# Variants of a minibinder against an anti-sigma factor antagonist

The binder covered a patch of an anti-sigma factor antagonist where neighbouring helices expose hydrophobic side chains, bordered by loops and polar residues. The 90-residue minibinder faced this surface mainly with its second and third helices.

Target sequence: MEHTEPLSAVVSETDGIRVVALAGEIDHQTGSILSAALDPASAPTARIAVDLRQVSFMDSSGINILVTAHNALTEAGGWLRLAAPTEAVTRALHIVGIDSVIGTSATLEQALTY

Starting design: SLEVVRKVKKVLDDNVPKFEKLLEETKNLSPRAAARERFKLFIRVAGEVQQLVDEAGPLSPGIIDRIHRLILRFFARLAEKYEAHVARNN

Predicted starting complex, target first:
Amino acid sequence: MEHTEPLSAVVSETDGIRVVALAGEIDHQTGSILSAALDPASAPTARIAVDLRQVSFMDSSGINILVTAHNALTEAGGWLRLAAPTEAVTRALHIVGIDSVIGTSATLEQALTY
Amino acid sequence: SLEVVRKVKKVLDDNVPKFEKLLEETKNLSPRAAARERFKLFIRVAGEVQQLVDEAGPLSPGIIDRIHRLILRFFARLAEKYEAHVARNN
């Protein structure tokens, strides 16, 4: 199953924070997996940390999903944080300026300490 | 179906020079302020593409793949413009 999916998402919870660990590529074809993992209706928490350590690629569709989730979580009184982006993803986030809007940290532990 | 591909391509192609112009227009802003202007443009373009895709209704896998490749090319072109801008201004 996982070797046939270009993106996997493992969702867990720690201290009232939903942790979404992603692996693979985030693009137009895999965006629904990301959207589902970030859906506020799937859990009672408005605080989501996305672990990007194993994400090798992210395009504009993935970024739009993150922005949409950020806006929704902020309106609910929570937050969206990005953790441990690879060099490629960090560059993509910076080129599109998302680092001016969504908190990004070098490690998941840092994202979870808020 | 091919019409949505042409429309998406036009939106993306038109916005590469706009991104390049934006880099020049924002060169004297703080890094955070410049990043925010890039973000605003990117989100508007993403919204325009999403609207075109939504208006087209269900798309075949072949059409989805073509749109995906256009988006990848667009992002690669933005990265090229950004890196060239950084090289000129550092």
């Amino acid at each position: 199953m996982e070797h046939t999916e270009p993106l996997s998402a493992v969702v867990s919870e720690t201290d009232g924070i939903r942790v979404v660990a992603l692996a693979g590529e985030i693009d137009h074809q895999t965006g629904s997996i990301l959207s589902a993992a970030l859906d506020p209706a799937s859990a009672p928490t408005a605080r989501i940390a996305v672990d990007l350590r194993q994400v090798s690629f992210m395009d504009s569709s993935g970024i739009n999903i993150l922005v949409t989730a950020h806006n929704a979580l902020t309106e609910a009184g929570g937050w969206l944080r990005l953790a441990a982006p690879t060099e490629a993803v960090t560059r993509a986030l910076h080129i599109v300026g998302i680092d001016s809007v969504i908190g990004t940290s070098a490690t998941l532990e840092q994202a979870l300490t808020y | 179906s091919l019409e949505v591909v042409r429309k998406v391509k036009k939106v993306l192609d038109d916005n590469v020079p706009k991104f390049e112009k934006l880099l020049e227009e924002t060169k004297n802003l703080s890094p955070r302020a410049a990043a925010r202007e890039r973000f605003k443009l990117f989100i508007r373009v993403a919204g325009e593409v999403q609207q075109l895709v939504d208006e087209a209704g269900p798309l075949s896998p072949g059409i989805i793949d073509r749109i995906h490749r256009l988006i990848l090319r667009f992002f690669a072109r933005l990265a090229e413009k950004y890196e060239a801008h950084v090289a000129r201004n550092n």

The patch included target I63, V67, I95, V96 and I98, with H28, D59, S60, R91 and H94 around them. All structures and binding outcomes here came from computational prediction, not measurement.

## The helical patch and its borders

The first variant combined F19→I in binder helix 1 with A79→Q in helix 3, and predicted binding was weaker than for the starting design. Both original residues had grazed target I95, and A79 also lay near target R91. The variant could not be placed reliably on the target, and neither replacement could be blamed alone.

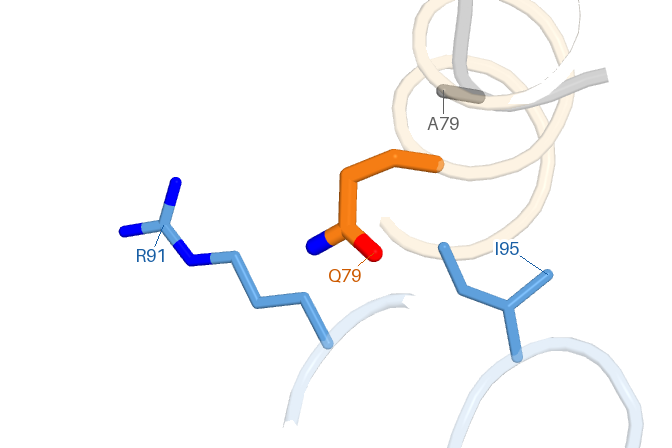
A79→Q beside target R91 and I95, with the old side chain gray, the new one orange and target residues blue. These views use one predicted model apiece and draw its polar contacts as dashes; the description keeps to bonds found in a majority of the models.

F42→R, in helix 2, was predicted to be deleterious. The phenylalanine had rested against target S60, I63 and V96, whereas the variant had no dependable binding mode. A charged group probably suited this largely nonpolar site poorly.

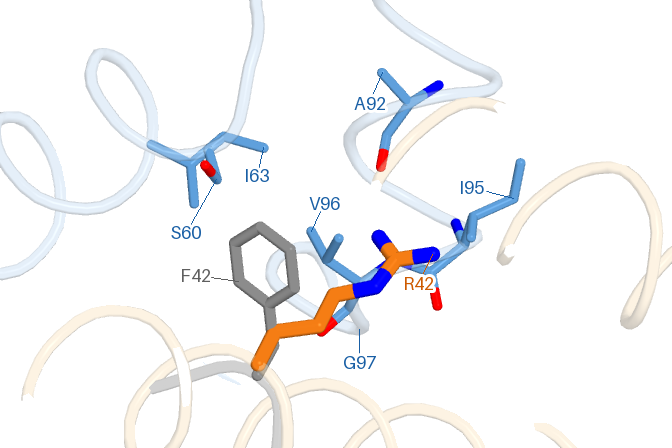
F42→R laid onto the earlier design's pose, near target S60, I63 and V96.

With F39→A in helix 2 and E83→D in helix 3, the modelled interface improved greatly. A39 gave up the ring's contacts with target V67, I98 and V101, but still touched G97 and kept the backbone hydrogen bond to V96. D83 preserved the salt bridge to target R91. Binder F42 and I43 now reached target I98, and binder L72 traded target F57 for D59. The smaller alanine may have let helix 2 settle closer, although the replacements were not tested separately. This became the best design so far.

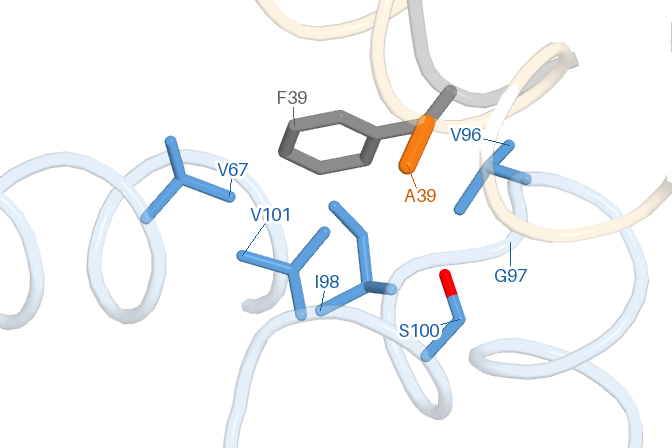
F39→A among target V67, V96, G97, I98 and V101.

Pairing R38→A in helix 2 with I71→Y in helix 3 weakened predicted binding. R38 had hydrogen-bonded to the backbone of target H94 and I95, which an alanine side chain cannot do. Y71 lay against target F57, D59 and S60 and, like the I71 backbone before it, hydrogen-bonded to S60. The binder also shifted, gaining some contacts but losing others at target H28, D59 and I98. The lost arginine bonds were a plausible cause, though not an isolated one.

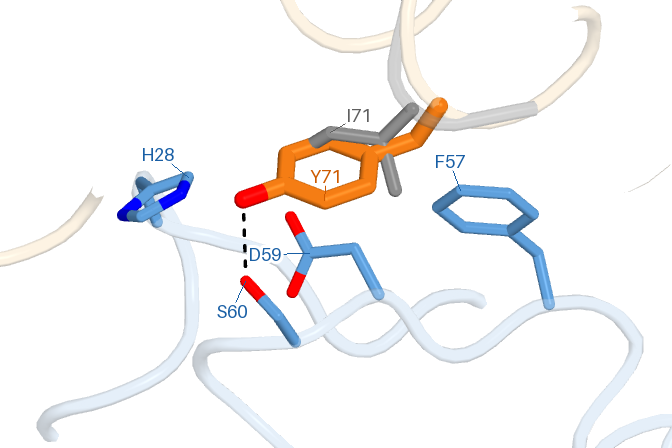
I71→Y near target F57, D59 and S60, with the old binder laid onto the new pose.

After A35→Y in helix 2, the modelled interface deteriorated sharply. The alanine had only brushed target G97, D99 and S100, and no trustworthy complex emerged with tyrosine. There was probably too little room for a large ring.

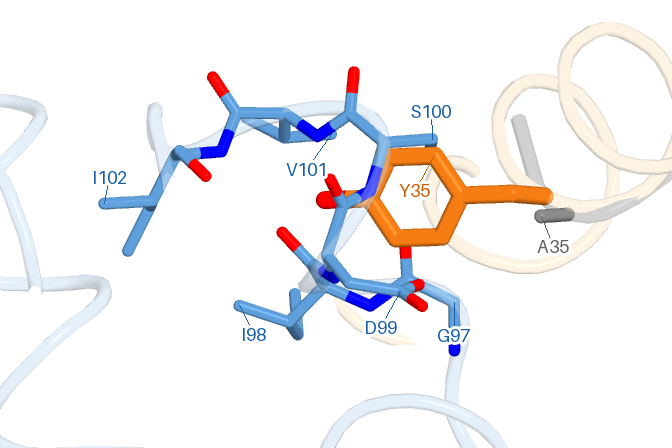
A35→Y laid onto the earlier design's pose, beside target G97, D99 and S100.

## Around target S60 and V96

F75→L, in helix 3, gave weaker predicted binding. The phenylalanine had spanned target S60, A92 and V96, while leucine reached only S60, suggesting that the lost hydrophobic contact mattered.

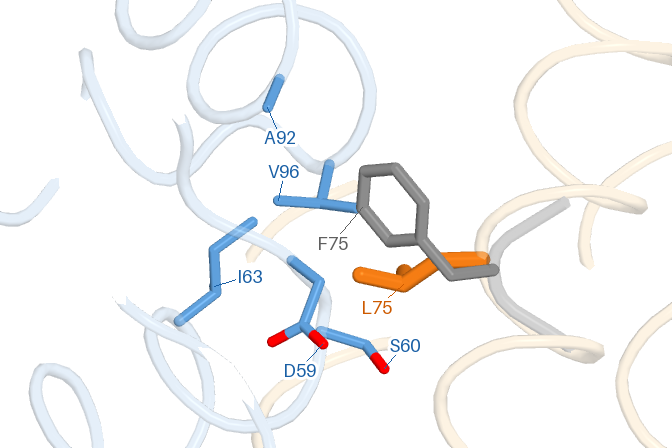
F75→L near target S60, A92 and V96.

The helix 2 replacement F42→W was predicted to be beneficial. Phenylalanine had contacted target I63, V96 and I98. Tryptophan kept V96 and I98, extended to S60 and N64, and hydrogen-bonded to N64. Its indole offers a broad nonpolar face and an NH donor without arginine's charge, which likely suited this boundary between hydrophobic and polar surface. W42 was carried forward.

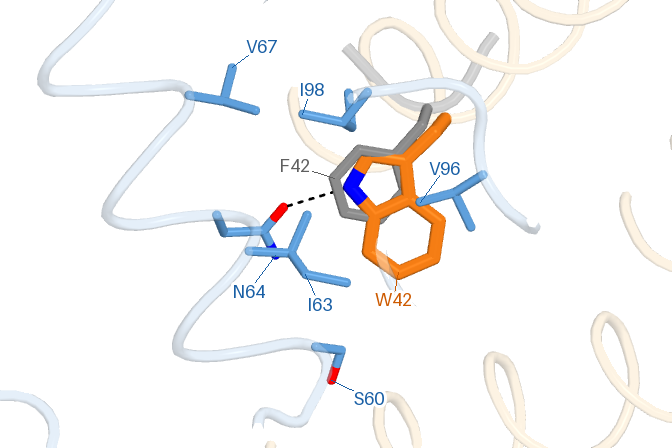
F42→W among target S60, N64, V96 and I98.

Predicted binding became much stronger with L72→N in helix 3. Leucine had made only glancing contact with target D59 and S60. Asparagine sat against D59 and hydrogen-bonded to both residues, including the S60 backbone, while binder A79 gained contact with target I95. The amide apparently satisfied polar groups that leucine could not, and this variant became the best design so far.

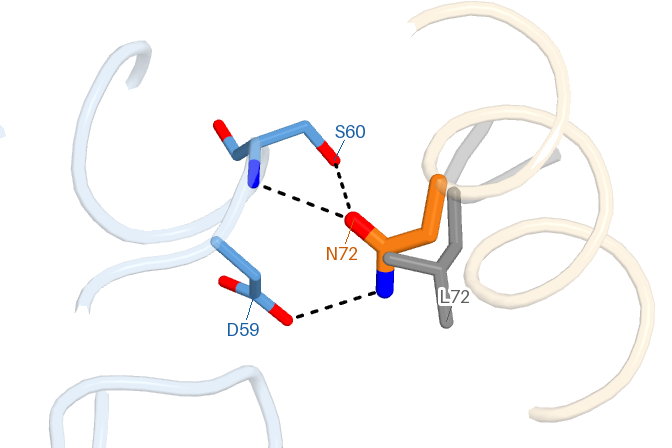
L72→N beside target D59 and S60.

## Along binder helix 3

F75→L was tried again on this background and was predicted to be neutral. The ring had by now been lying against target A92, I95 and V96, and leucine again touched only S60. The hydrogen bonds from W42 and N72 may have made the ring more dispensable. F75 stayed.

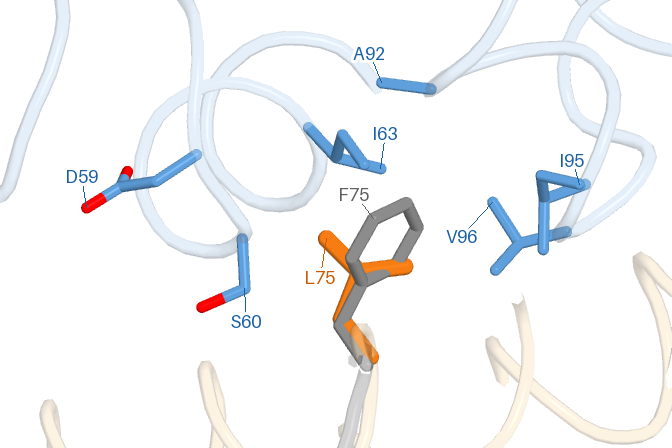
F75→L with target S60, A92, I95 and V96.

The modelled interface deteriorated with Y82→I, further along helix 3. Tyrosine had covered target H94 and I95 and hydrogen-bonded to H94, but isoleucine retained only the I95 contact. Engaging the histidine seemed to depend on the ring's reach, its hydroxyl, or both.

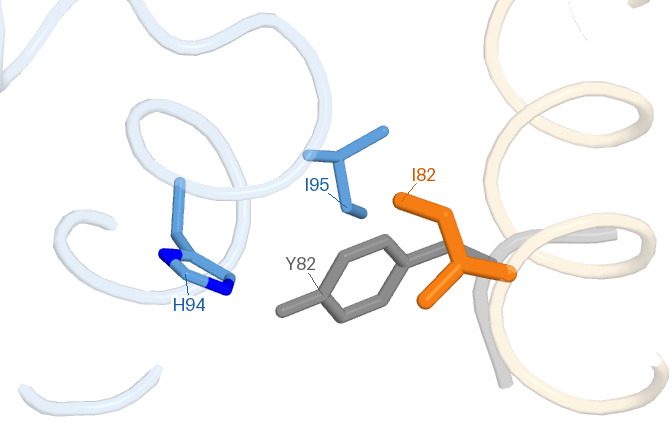
Y82→I next to target H94 and I95.

F75→Y left predicted binding about the same and was not kept. Tyrosine met target A92, I95 and V96 just as phenylalanine had, and its hydroxyl found no partner on the target.

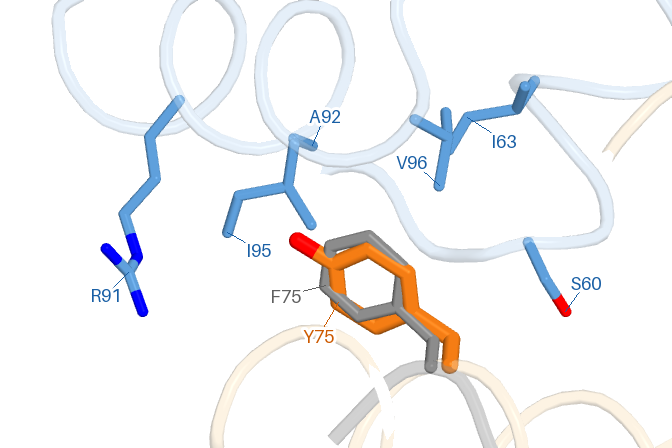
F75→Y facing target A92, I95 and V96.

For I71→T, the prediction was neutral. Both side chains merely skimmed target S60, so there was probably little to gain or lose, and I71 remained.

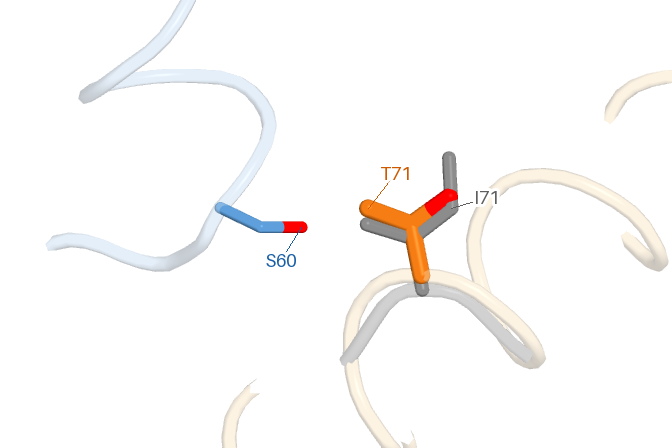
I71→T beside target S60.

Together, L2→E in helix 1 and F75→H made no appreciable difference to the modelled interface, and neither was adopted. Binder position 2 had no persistent target contact in either form. Histidine maintained the ring contacts with target A92, I95 and V96 and added a hydrogen bond to the A92 backbone. The cost of burying a more polar ring may have offset that bond.

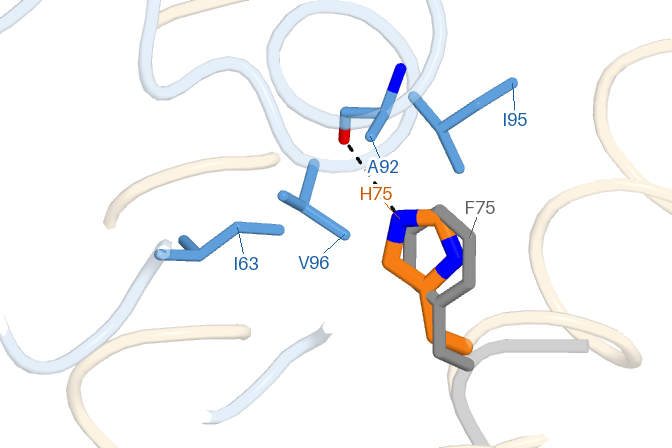
F75→H against target A92, I95 and V96.

## The edges of the interface and binder helix 1

D65→L, in helix 3, was predicted to be neutral and was set aside. A hydrogen bond to target H28 gave way to nonpolar contact with the same loop residue, apparently an even exchange.

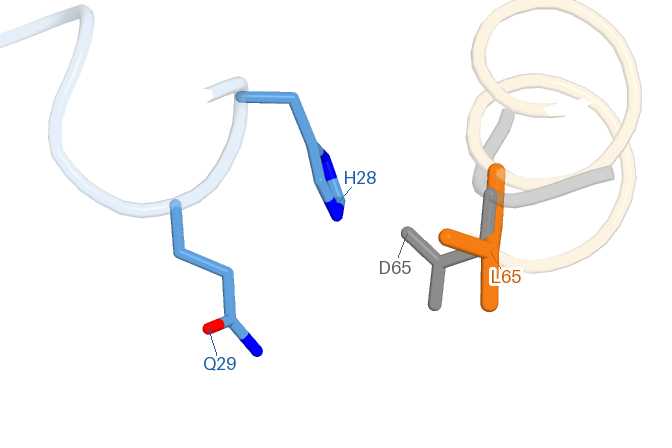
D65→L near target H28 and Q29.

Predicted binding held steady when F19→I in helix 1 was combined with R36→M in helix 2. I19 lost the faint contact with target I95, while M36 kept the backbone hydrogen bond to target S100. Elsewhere, binder L78 gained contact with target I95 and V96, and binder R38 no longer leaned on V96. Neither replacement was retained.

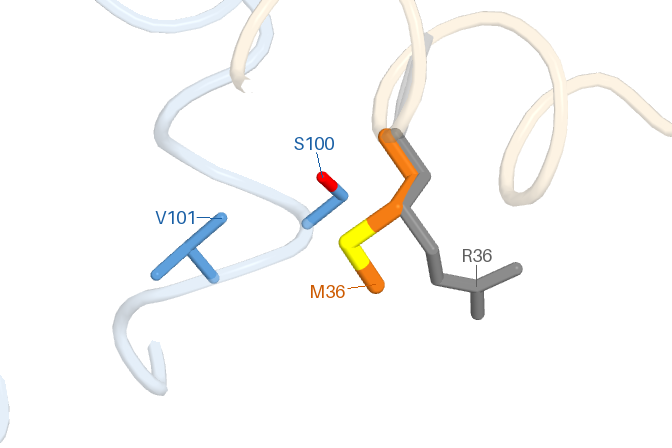
R36→M beside target S100 and V101.

On its own, L2→E left the modelled interface essentially unchanged. Neither leucine nor glutamate at this helix 1 position engaged the target consistently, and L2 stayed.

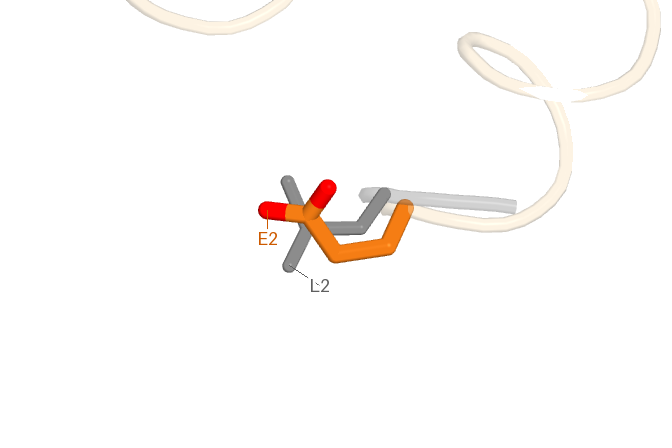
L2→E, with no target residue close enough to be drawn.

## The interface as a whole

The best design overall carried F39→A, F42→W, L72→N and E83→D. Its complex was modelled with confidence, and its predicted binding was much stronger than that of the starting design.

Final sequence: SLEVVRKVKKVLDDNVPKFEKLLEETKNLSPRAAARERAKLWIRVAGEVQQLVDEAGPLSPGIIDRIHRLINRFFARLAEKYDAHVARNN

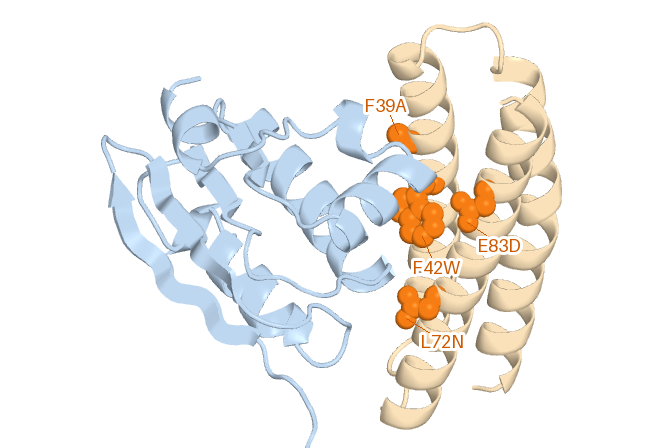
The whole final complex, with the target pale blue, the binder pale orange and side chains that differ from the start as orange spheres.

On binder helix 2, the predictions favored a large aromatic residue at position 42, with tryptophan covering target I63 and V96 and hydrogen-bonding to N64. Beside it, binder I43 covered target V67 and I98. Alanine was preferred to a bulky ring at position 35 and probably at 39, and R38 appeared worth keeping for its bonds to the target backbone. The evidence for positions 38 and 39 came only from paired replacements.

On helix 3, the predictions favored a small hydrogen-bonding side chain, asparagine, at position 72 opposite target D59 and S60, and tyrosine at 82 against target H94 and I95. An acidic residue at 83 paired with target R91. Position 75 accepted several aromatic rings, but tolerated leucine only in the design carrying W42 and N72. Positions 2, 65 and 71 each accepted a change in polarity. The choices to avoid, by these predictions, were bulk near target G97, arginine at binder position 42, leucine facing target D59 and S60, and loss of the tyrosine that reached target H94.